The target is a colicin D domain-containing protein from the Pseudomonas syringae group, and the sequence used may cover just one domain. Its site combines a lysine-rich helical stretch, a loop bearing aromatic side chains, a strand and the C-terminal arginine.

Target sequence: MFSVSLGLCKGSSGGAKGNSIAEELTNITQKQLDKKFKHASDFGVVTTKKNPQTLAQYESAIKTHMASTSTAQQGTYGFVKDSKVFFNSNTNNAVVLDASGNFVTGFKLSPGTQQFDNFIKNGVLR

Starting minibinder, 93 residues: MSYEELIERYERVFWRVMQTNPVDEYMLEYLRRMFDRLRRYQRRFRRSRSSFPSEYEYRRISQMFDMILDLIEDAIDYYERELRRLRRRRRRQ

The two are predicted to dock like this:
């Protein structure tokens, strides 16, 4: 049996560099999840069909991204004041939270584009 | 022109507009019209699926449409928030 029960036993020492705290503070509304489902494949949701099951898969993928030790807080999103971008250098995925921790958007950045270069150089996504 | 060139052209115009114009009701309507025009091109693109040599190339262009429309939509949301803020300021004066 894997450590599935560890999800019920808080305090398992898996302390990512604050990433598990970021996951706990990530609020995802169904409205925003639905609106941004077009990006779900960037996060490994392999179907284009949108239904309660695939929306749940997308929400879980966002939280997994936020909990990853390879995900670091880096920069801001240009269209939302005081936003925070959480970028994973292994997947090139970014997730954006507003100042209150609400999920705004998430998508994959493409290396070699001006958007990617500007984000890396200047810390502003879009 | 190809769909790729069309989308790249719209993105260049989008960024020029965002860099050179104030947030006002005229520019919000301009962004809404740009969004609607791209949606019409996207619908035409979807009807032309059989003219693409591979599923990969079709999906690549589909993703490009999704990205530019998402960008403009988020910009529209930004303009809507800023205009509400400015209208509240005017009512206080």
């Amino acid at each position: 049996m894997f450590s599935v029960s560890l999800g019920l036993c808080k305090g398992s020492s898996g302390g990512a560099k604050g990433n598990s705290i970021a996951e706990e503070l990530t609020n995802i509304t169904q409205k925003q999840l639905d609106k941004k489902f077009k990006h779900a494949s960037d996060f490994g949701v392999v179907t284009t069909k949108k239904n309660p099951q695939t929306l749940a898969q997308y929400e879980s993928a966002i939280k997994t991204h936020m909990a990853s030790t390879s995900t670091a807080q880096q920069g801001t999103y240009g269209f939302v004041k005081d936003s925070k971008v959480f970028f994973n250098s292994n997947t090139n995925n970014a997730v954006v939270l507003d100042a209150s921790g609400n999920f705004v958007t998430g998508f994959k950045l493409s290396p070699g584009t001006q958007q990617f270069d500007n984000f890396i150089k200047n810390g502003v996504l879009r | 022109m190809s769909y790729e060139e069309l989308i790249e052209r719209y993105e260049r115009v989008f960024w020029r507009v965002m860099q050179t114009n104030p947030v006002d009701e005229y520019m919000l309507e301009y962004l809404r019209r740009m969004f609607d025009r791209l949606r019409r091109y996207q619908r035409r693109f979807r009807r032309s699926r059989s003219s693409f040599p591979s599923e990969y190339e079709y999906r690549r262009i589909s993703q490009m449409f999704d990205m530019i429309l998402d960008l403009i939509e988020d910009a529209i949301d930004y303009y809507e928030r800023e205009l509400r803020r400015l209208r509240r300021r005017r009512r206080r004066q």

Every structure here, and every gain or loss in binding, is a computed estimate and not a measurement. The binder meets the target through helices 1 and 3. Each mutant is made from, and compared with, the best design so far, called the parent.

The first mutant carries E73F and D77R in helix 3. Binder Glu73 rests against target Lys35 and forms a salt bridge with Lys38, while binder Asp77 pairs with Lys35. The predicted verdict is greatly reduced binding. Neither new side chain holds a contact, and binder Asp70 loses its salt bridge to target Arg126. Removing acids and adding a positive charge probably suits this lysine-rich surface poorly.

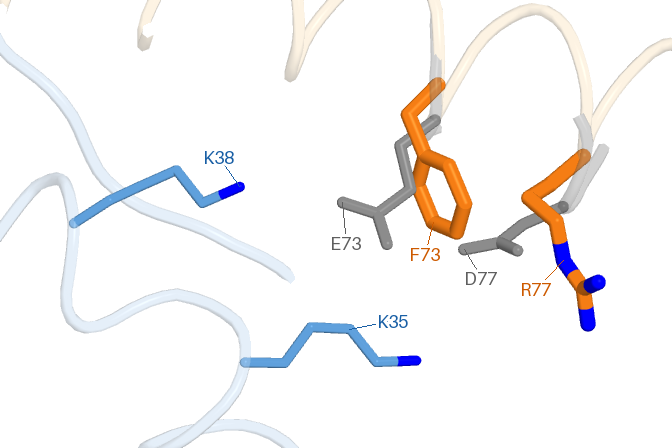
E73F and D77R with target Lys35 and Lys38, showing old side chains in gray, new ones in orange and target residues in blue. Only one of the repeated predictions is pictured each time, with dashes for its possible hydrogen bonds; a bond that most other predictions lack is treated as absent in the text.

Next come D74G and A75L. Binder Asp74 forms salt bridges with target Lys36 and Arg126, hydrogen bonds to Tyr77 and lies against Tyr77 and Phe79. Binder Ala75 also touches that phenylalanine. The pair renders the binder far less potent in predicted binding. No reliable bound arrangement emerges. Glycine removes the carboxylate and may loosen the helix, while leucine may crowd the target loop.

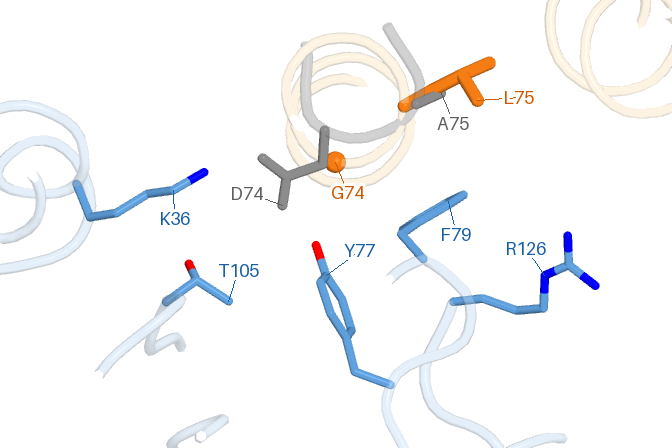
D74G and A75L with target Lys36, Tyr77, Phe79 and Arg126.

W15F and D74M change binder Trp15, which leans on target Arg126 from helix 1, and the aspartate that pairs with target Lys36 and Arg126. With this variant, computed affinity falls sharply relative to the parent. The binder cannot be placed with confidence. Methionine cannot form the aspartate's salt bridges, a plausible cause, although W15F may contribute.

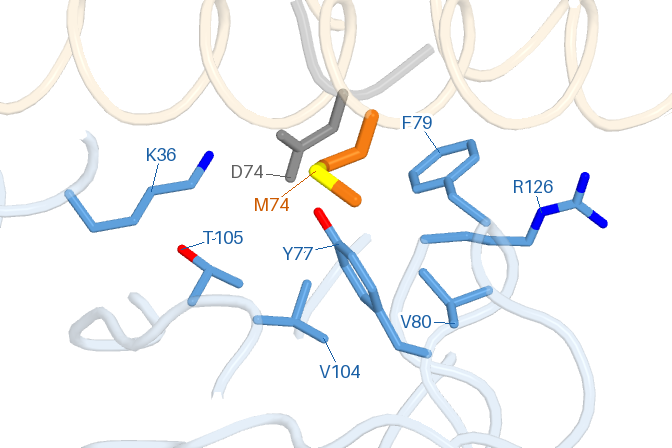
D74M among target Lys36, Tyr77, Phe79 and Arg126.

D70T is combined with Y78V. Binder Asp70 pairs with target Lys36, Lys38 and Arg126 and hydrogen bonds to His39, and binder Tyr78 sits against target Phe79. One would expect this mutant to bind much more weakly than the parent. Its position on the target is uncertain. Lost charge, lost aromatic surface and the poor helix propensity of β-branched residues could all matter.

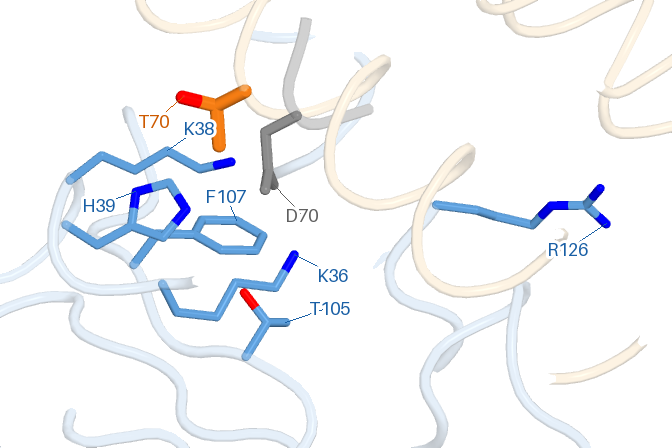
D70T beside target Lys36, Lys38, His39 and Arg126.

D74S and R81Y alter binder Asp74, between target Lys36 and Tyr77, and binder Arg81, which hydrogen bonds to the backbone of target Phe79. It would seem that they leave predicted affinity far lower. There is no dependable complex to inspect. Serine can hydrogen bond, but it is short and neutral, so it is probably a poor stand-in for the acid.

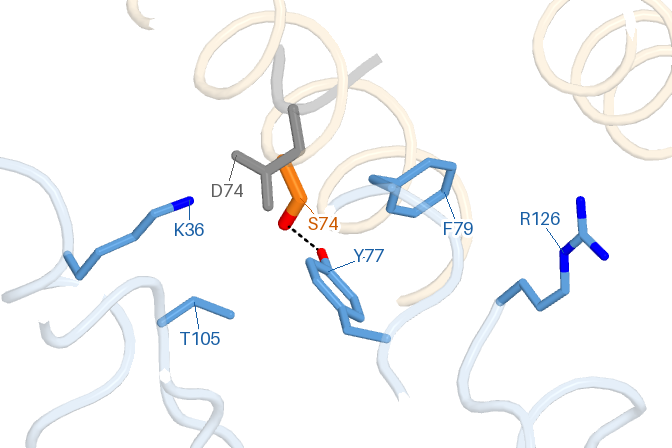
D74S with target Lys36, Tyr77, Phe79 and Arg126.

M67T and R81K follow. Binder Met67 nestles against target His39 and Phe107, and binder Arg81 reaches the target loop's backbone. The computed verdict is reduced binding. Binder Thr67 only grazes target Arg126, and the binder's new Lys81 finds no lasting partner. Threonine may be too short to fill the methionine's place, and keeping a positive charge at position 81 does not preserve the hydrogen bond.

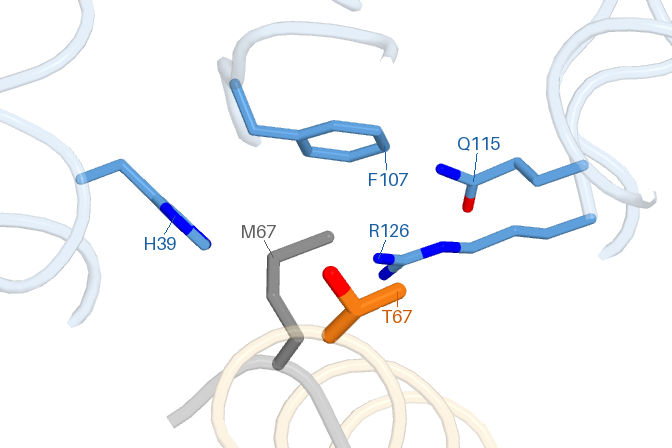
M67T near target His39, Phe107 and Arg126.

W15Y and M64R replace binder Trp15, against target Arg126, and binder Met64, which has no regular contact. These mutations render the binder more potent in modelled binding, and both pass into the new parent. Binder Tyr15 now lies against target Gln114 and Asn118, while binder Arg64 remains unengaged. Binder Met18 gains a backbone hydrogen bond to target Arg126, and binder Gln63 a hydrogen bond to target Ser41. Binder Asp70 gives up its salt bridge to Arg126, and binder Leu71 leaves target Phe79. The smaller, more polar ring may let the interface resettle, but its share cannot be separated from that of M64R.

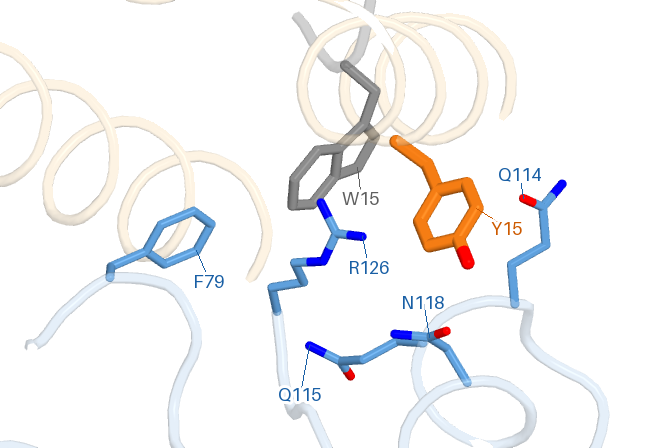
W15Y with target Gln114, Asn118 and Arg126.

The next mutant has L71V and Y78F. In this parent, binder Leu71 touches target Tyr77 and Phe107, and binder Tyr78 touches target Phe79. With these on the binder, predicted affinity drops steeply relative to the parent. Both new residues meet Phe79, and binder Tyr15 picks up target Arg126. Valine no longer covers the leucine's aromatic partners, which may explain the loss, though the missing tyrosine hydroxyl could also count.

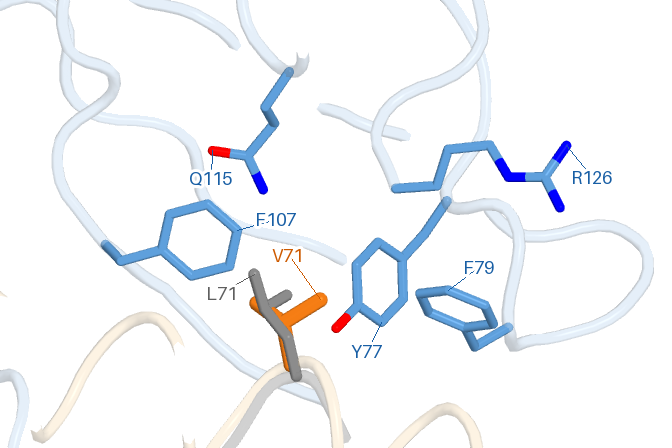
L71V among target Tyr77, Phe79 and Phe107.

Q19D and M67T change binder Gln19, which brushes target Arg126, and binder Met67, which rests on target Phe107. One would expect this variant to bind more weakly than the parent. Binder Asp19 gains a salt bridge to Arg126, but Thr67 hardly reaches target His39, and binder Gln63 and Asp66 let go of target Ser41 and Lys38, respectively. The added ion pair apparently fails to make up for the lost contacts.

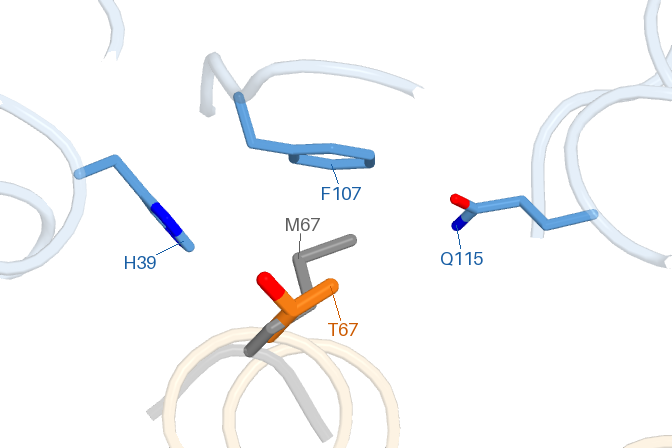
M67T with target His39, Phe107 and Gln115.

D74E is paired with R81Q. Binder Asp74 currently bonds to target Lys36 and Tyr77, and binder Arg81 to the backbone of target Phe79. The mutations seem to leave computed affinity much lower. No well-defined binding mode is found. Glutamate keeps the charge, so side-chain length may matter at position 74, but the loss of the arginine confounds that reading.

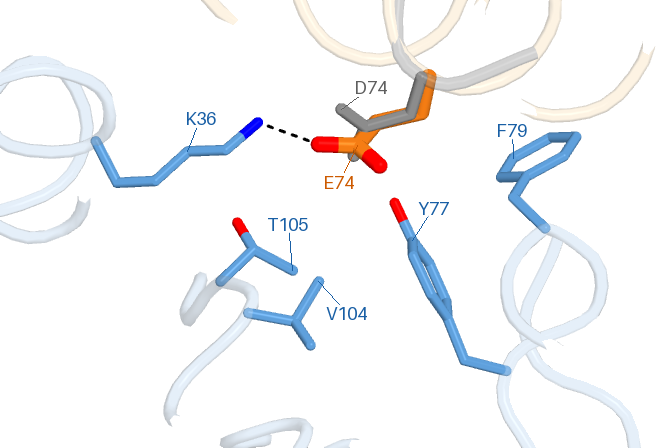
D74E beside target Lys36, Tyr77 and Phe79.

R59N and D74L replace binder Arg59, in glancing contact with target Thr48, and the aspartate held by target Lys36 and Tyr77. The modelled verdict is severely reduced binding. The binder's placement is unresolved. Leucine resembles aspartate in shape but offers neither a salt bridge nor a side-chain hydrogen bond, which is likelier to matter than the peripheral change.

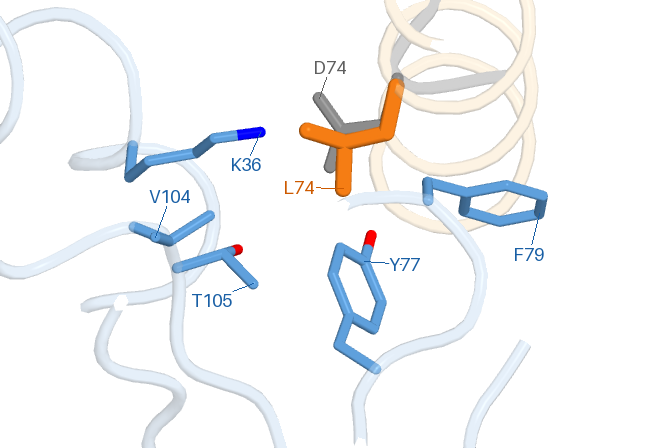
D74L laid onto the earlier design's pose, with target Lys36, Tyr77 and Phe79.

F14Y and A75V enlarge binder Phe14 and Ala75, both of which lie against target Phe79. Together they are predicted to render the binder much less potent. Val75 keeps that contact, but Tyr14 only skims target Phe79 and Arg126. Binder Met18 loses its backbone hydrogen bond, binder Tyr15 leaves target Asn118, and binder Leu71 leaves target Phe107. The space around Phe79 may be too snug for the added atoms.

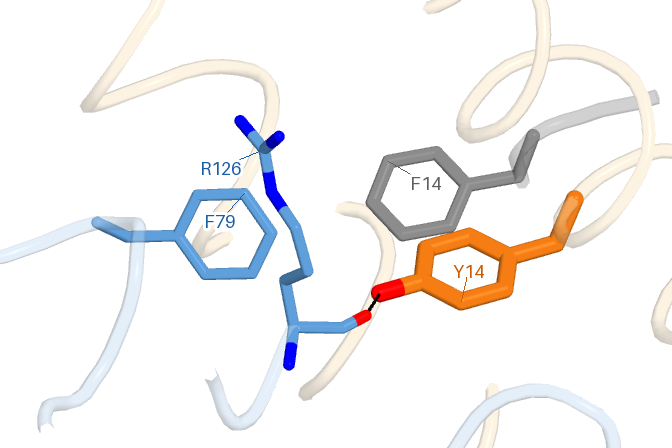
F14Y with target Phe79 and Arg126.

M18V and D66N come next. Binder Met18 touches target Phe79 and makes a backbone hydrogen bond with Arg126, while binder Asp66 lies against target Lys38. With this variant, predicted affinity rises relative to the parent, and both mutations are carried forward. Val18 contacts Phe79 and Arg126, and Asn66 only brushes Lys38. Binder Tyr15 leaves target Asn118 to lie against Arg126 and hydrogen bond to its backbone. The compact valine may let the target's C terminus sit better against helix 1, although neither mutation is tested alone.

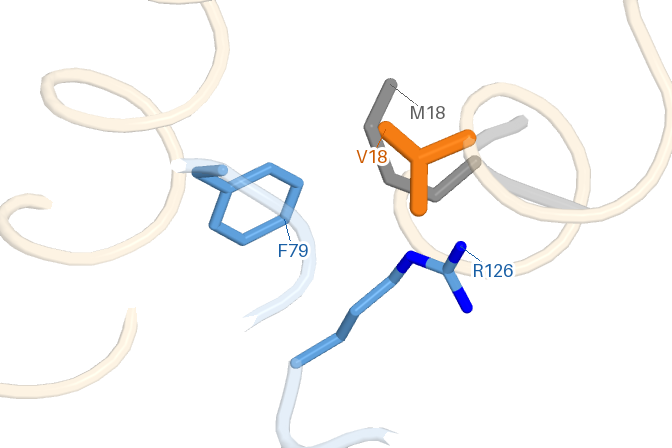
M18V with target Phe79 and Arg126.

L6I and D74H alter binder Leu6, which makes no sustained contact, and binder Asp74, still bonded to target Lys36 and Tyr77. One would expect the mutant to bind far more weakly than the parent. The model offers no trustworthy complex. Histidine is bulkier and mostly neutral, and probably cannot replace a carboxylate beside a lysine.

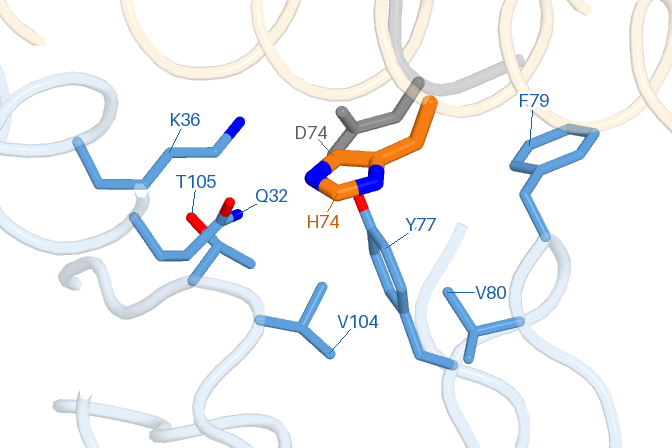
D74H among target Gln32, Lys36, Tyr77 and Phe79.

V18I accompanies D74H, changing binder Val18, against target Phe79 and Arg126, along with the same aspartate. It would seem that this pair leaves modelled affinity far lower. Again the binder has no clear placement. A similar result with a different, conservative companion mutation points to D74H as the likely cause.

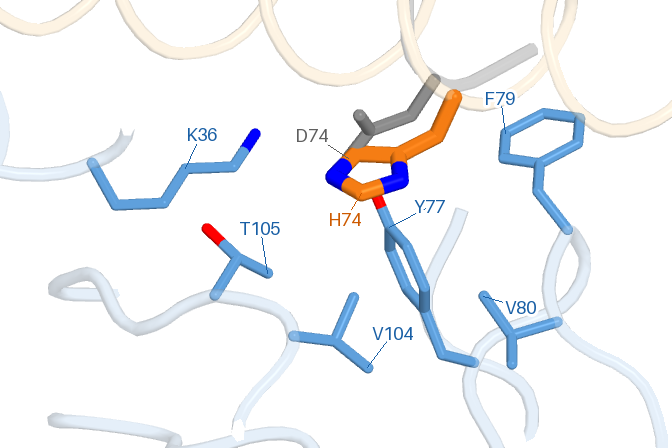
D74H with target Lys36, Tyr77, Phe79 and Val80.

M67H and R81F replace binder Met67, on target Phe107, and binder Arg81, bonded to the backbone of target Phe79. The predicted verdict is strongly reduced binding. Neither ring settles on the target. Binder Glu73 gains a salt bridge to target Lys38, but binder Tyr15 loses its hydrogen bond and binder Leu71 parts from target Phe107 and Arg126. Histidine probably lacks methionine's flexible, nonpolar reach, and the phenylalanine side chain has no hydrogen bond donor.

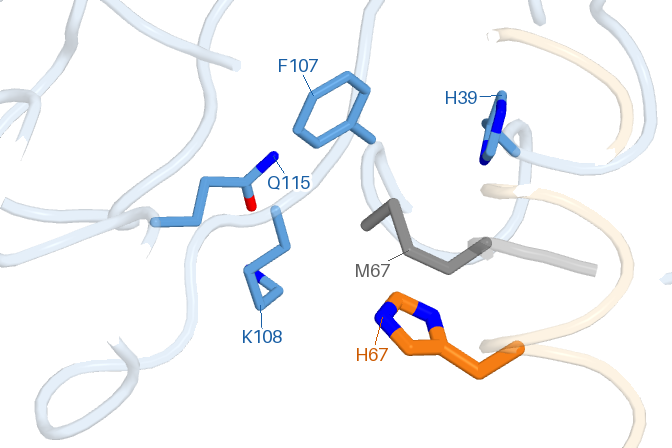
M67H near target His39, Phe107 and Lys108.

R59Q and A75L change binder Arg59, which just reaches target Thr48, and binder Ala75, against target Phe79. They render the binder far less potent in computed binding. Gln59 is unengaged, and Leu75 still meets Phe79. Binder Asn66, Asp70 and Glu73 gain contacts with target Lys38, Thr105 and Lys35, respectively, while binder Leu71 loses target Phe107. These contacts alone do not explain so large a drop, though bulk at position 75 may shift helix 3, since the A75V mutant loses the same Phe107 contact.

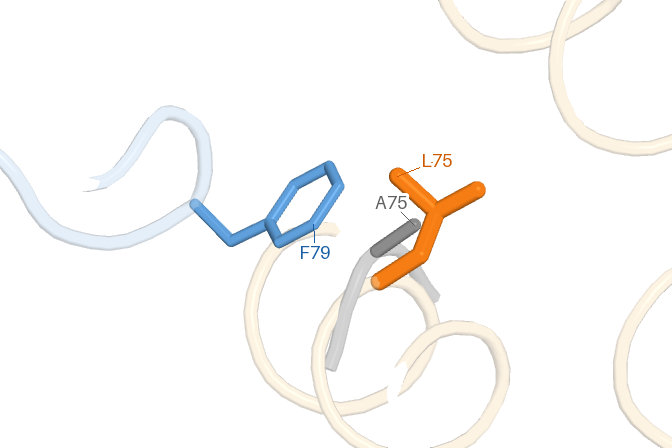
A75L beside target Phe79.

V18W and L71W replace binder Val18, against target Phe79 and Arg126, and binder Leu71, against target Tyr77, Phe107 and Arg126. With these on the binder, predicted affinity falls far below that of the parent. Both tryptophans contact only Phe79, and binder Tyr15 leaves target Gln114. The large rings probably hold the rest of the surfaces apart.

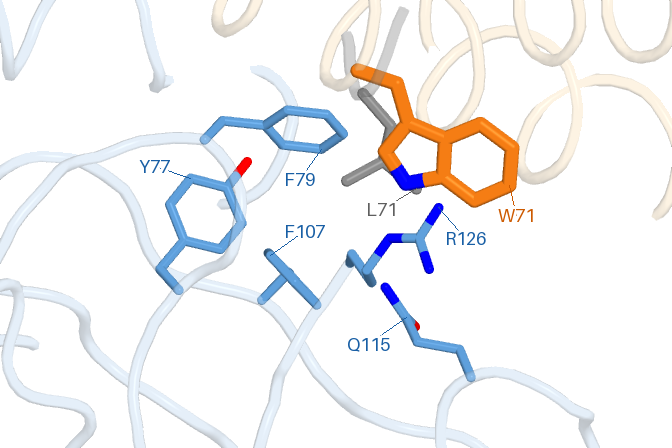
L71W among target Tyr77, Phe79, Phe107 and Arg126.

The best design overall carries W15Y, M18V, M64R and D66N. It is predicted to bind far better than the starting design, and its interface is modelled with confidence.

Final sequence: MSYEELIERYERVFYRVVQTNPVDEYMLEYLRRMFDRLRRYQRRFRRSRSSFPSEYEYRRISQRFNMILDLIEDAIDYYERELRRLRRRRRRQ

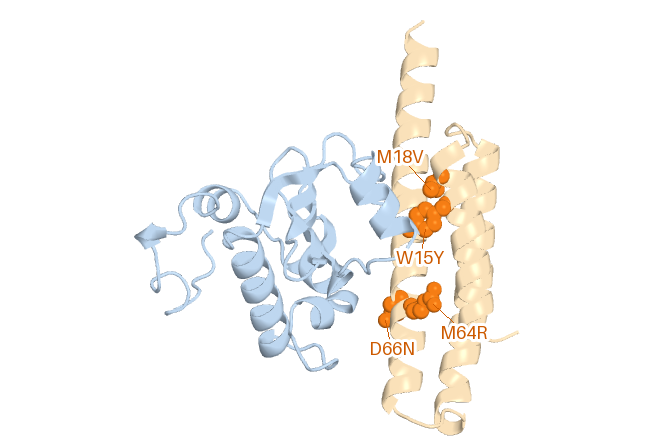
The whole final complex, with the target in pale blue, the binder in pale orange and side chains that differ from the start as orange spheres.

Every mutant carries two mutations, so preferences at single positions are inferences. The predictions favor an acidic stripe along binder helix 3, facing the target's lysines. Binder Asp70 pairs with target Lys36 and Lys38 and hydrogen bonds to His39, binder Asp74 joins target Lys36 and Tyr77, and binder Asp77 pairs with target Lys35. The case for Asp74 is strongest, since every mutant with glycine, serine, methionine, leucine, histidine or even glutamate there loses a defined binding mode.

The predictions also favor closely sized, largely nonpolar side chains around the target's aromatic rings. Binder Phe14, Val18, Ala75 and Tyr78 surround target Phe79, and binder Arg81 hydrogen bonds to its backbone. Binder Met67 and Leu71 cover target Phe107, with the leucine also reaching Tyr77. At target Arg126, the favored arrangement has a hydrogen-bonding tyrosine at binder position 15 beside the compact Val18. Binder Arg64 and Asn66 make little or no direct contact, and their contribution is unknown.

The changes to avoid, by these predictions, are removing or reversing the helix 3 acids, adding bulk at binder positions 14 and 75, crowding positions 18 and 71 with tryptophan, shortening Leu71, and replacing Met67 or Arg81 with side chains that cannot keep their contacts.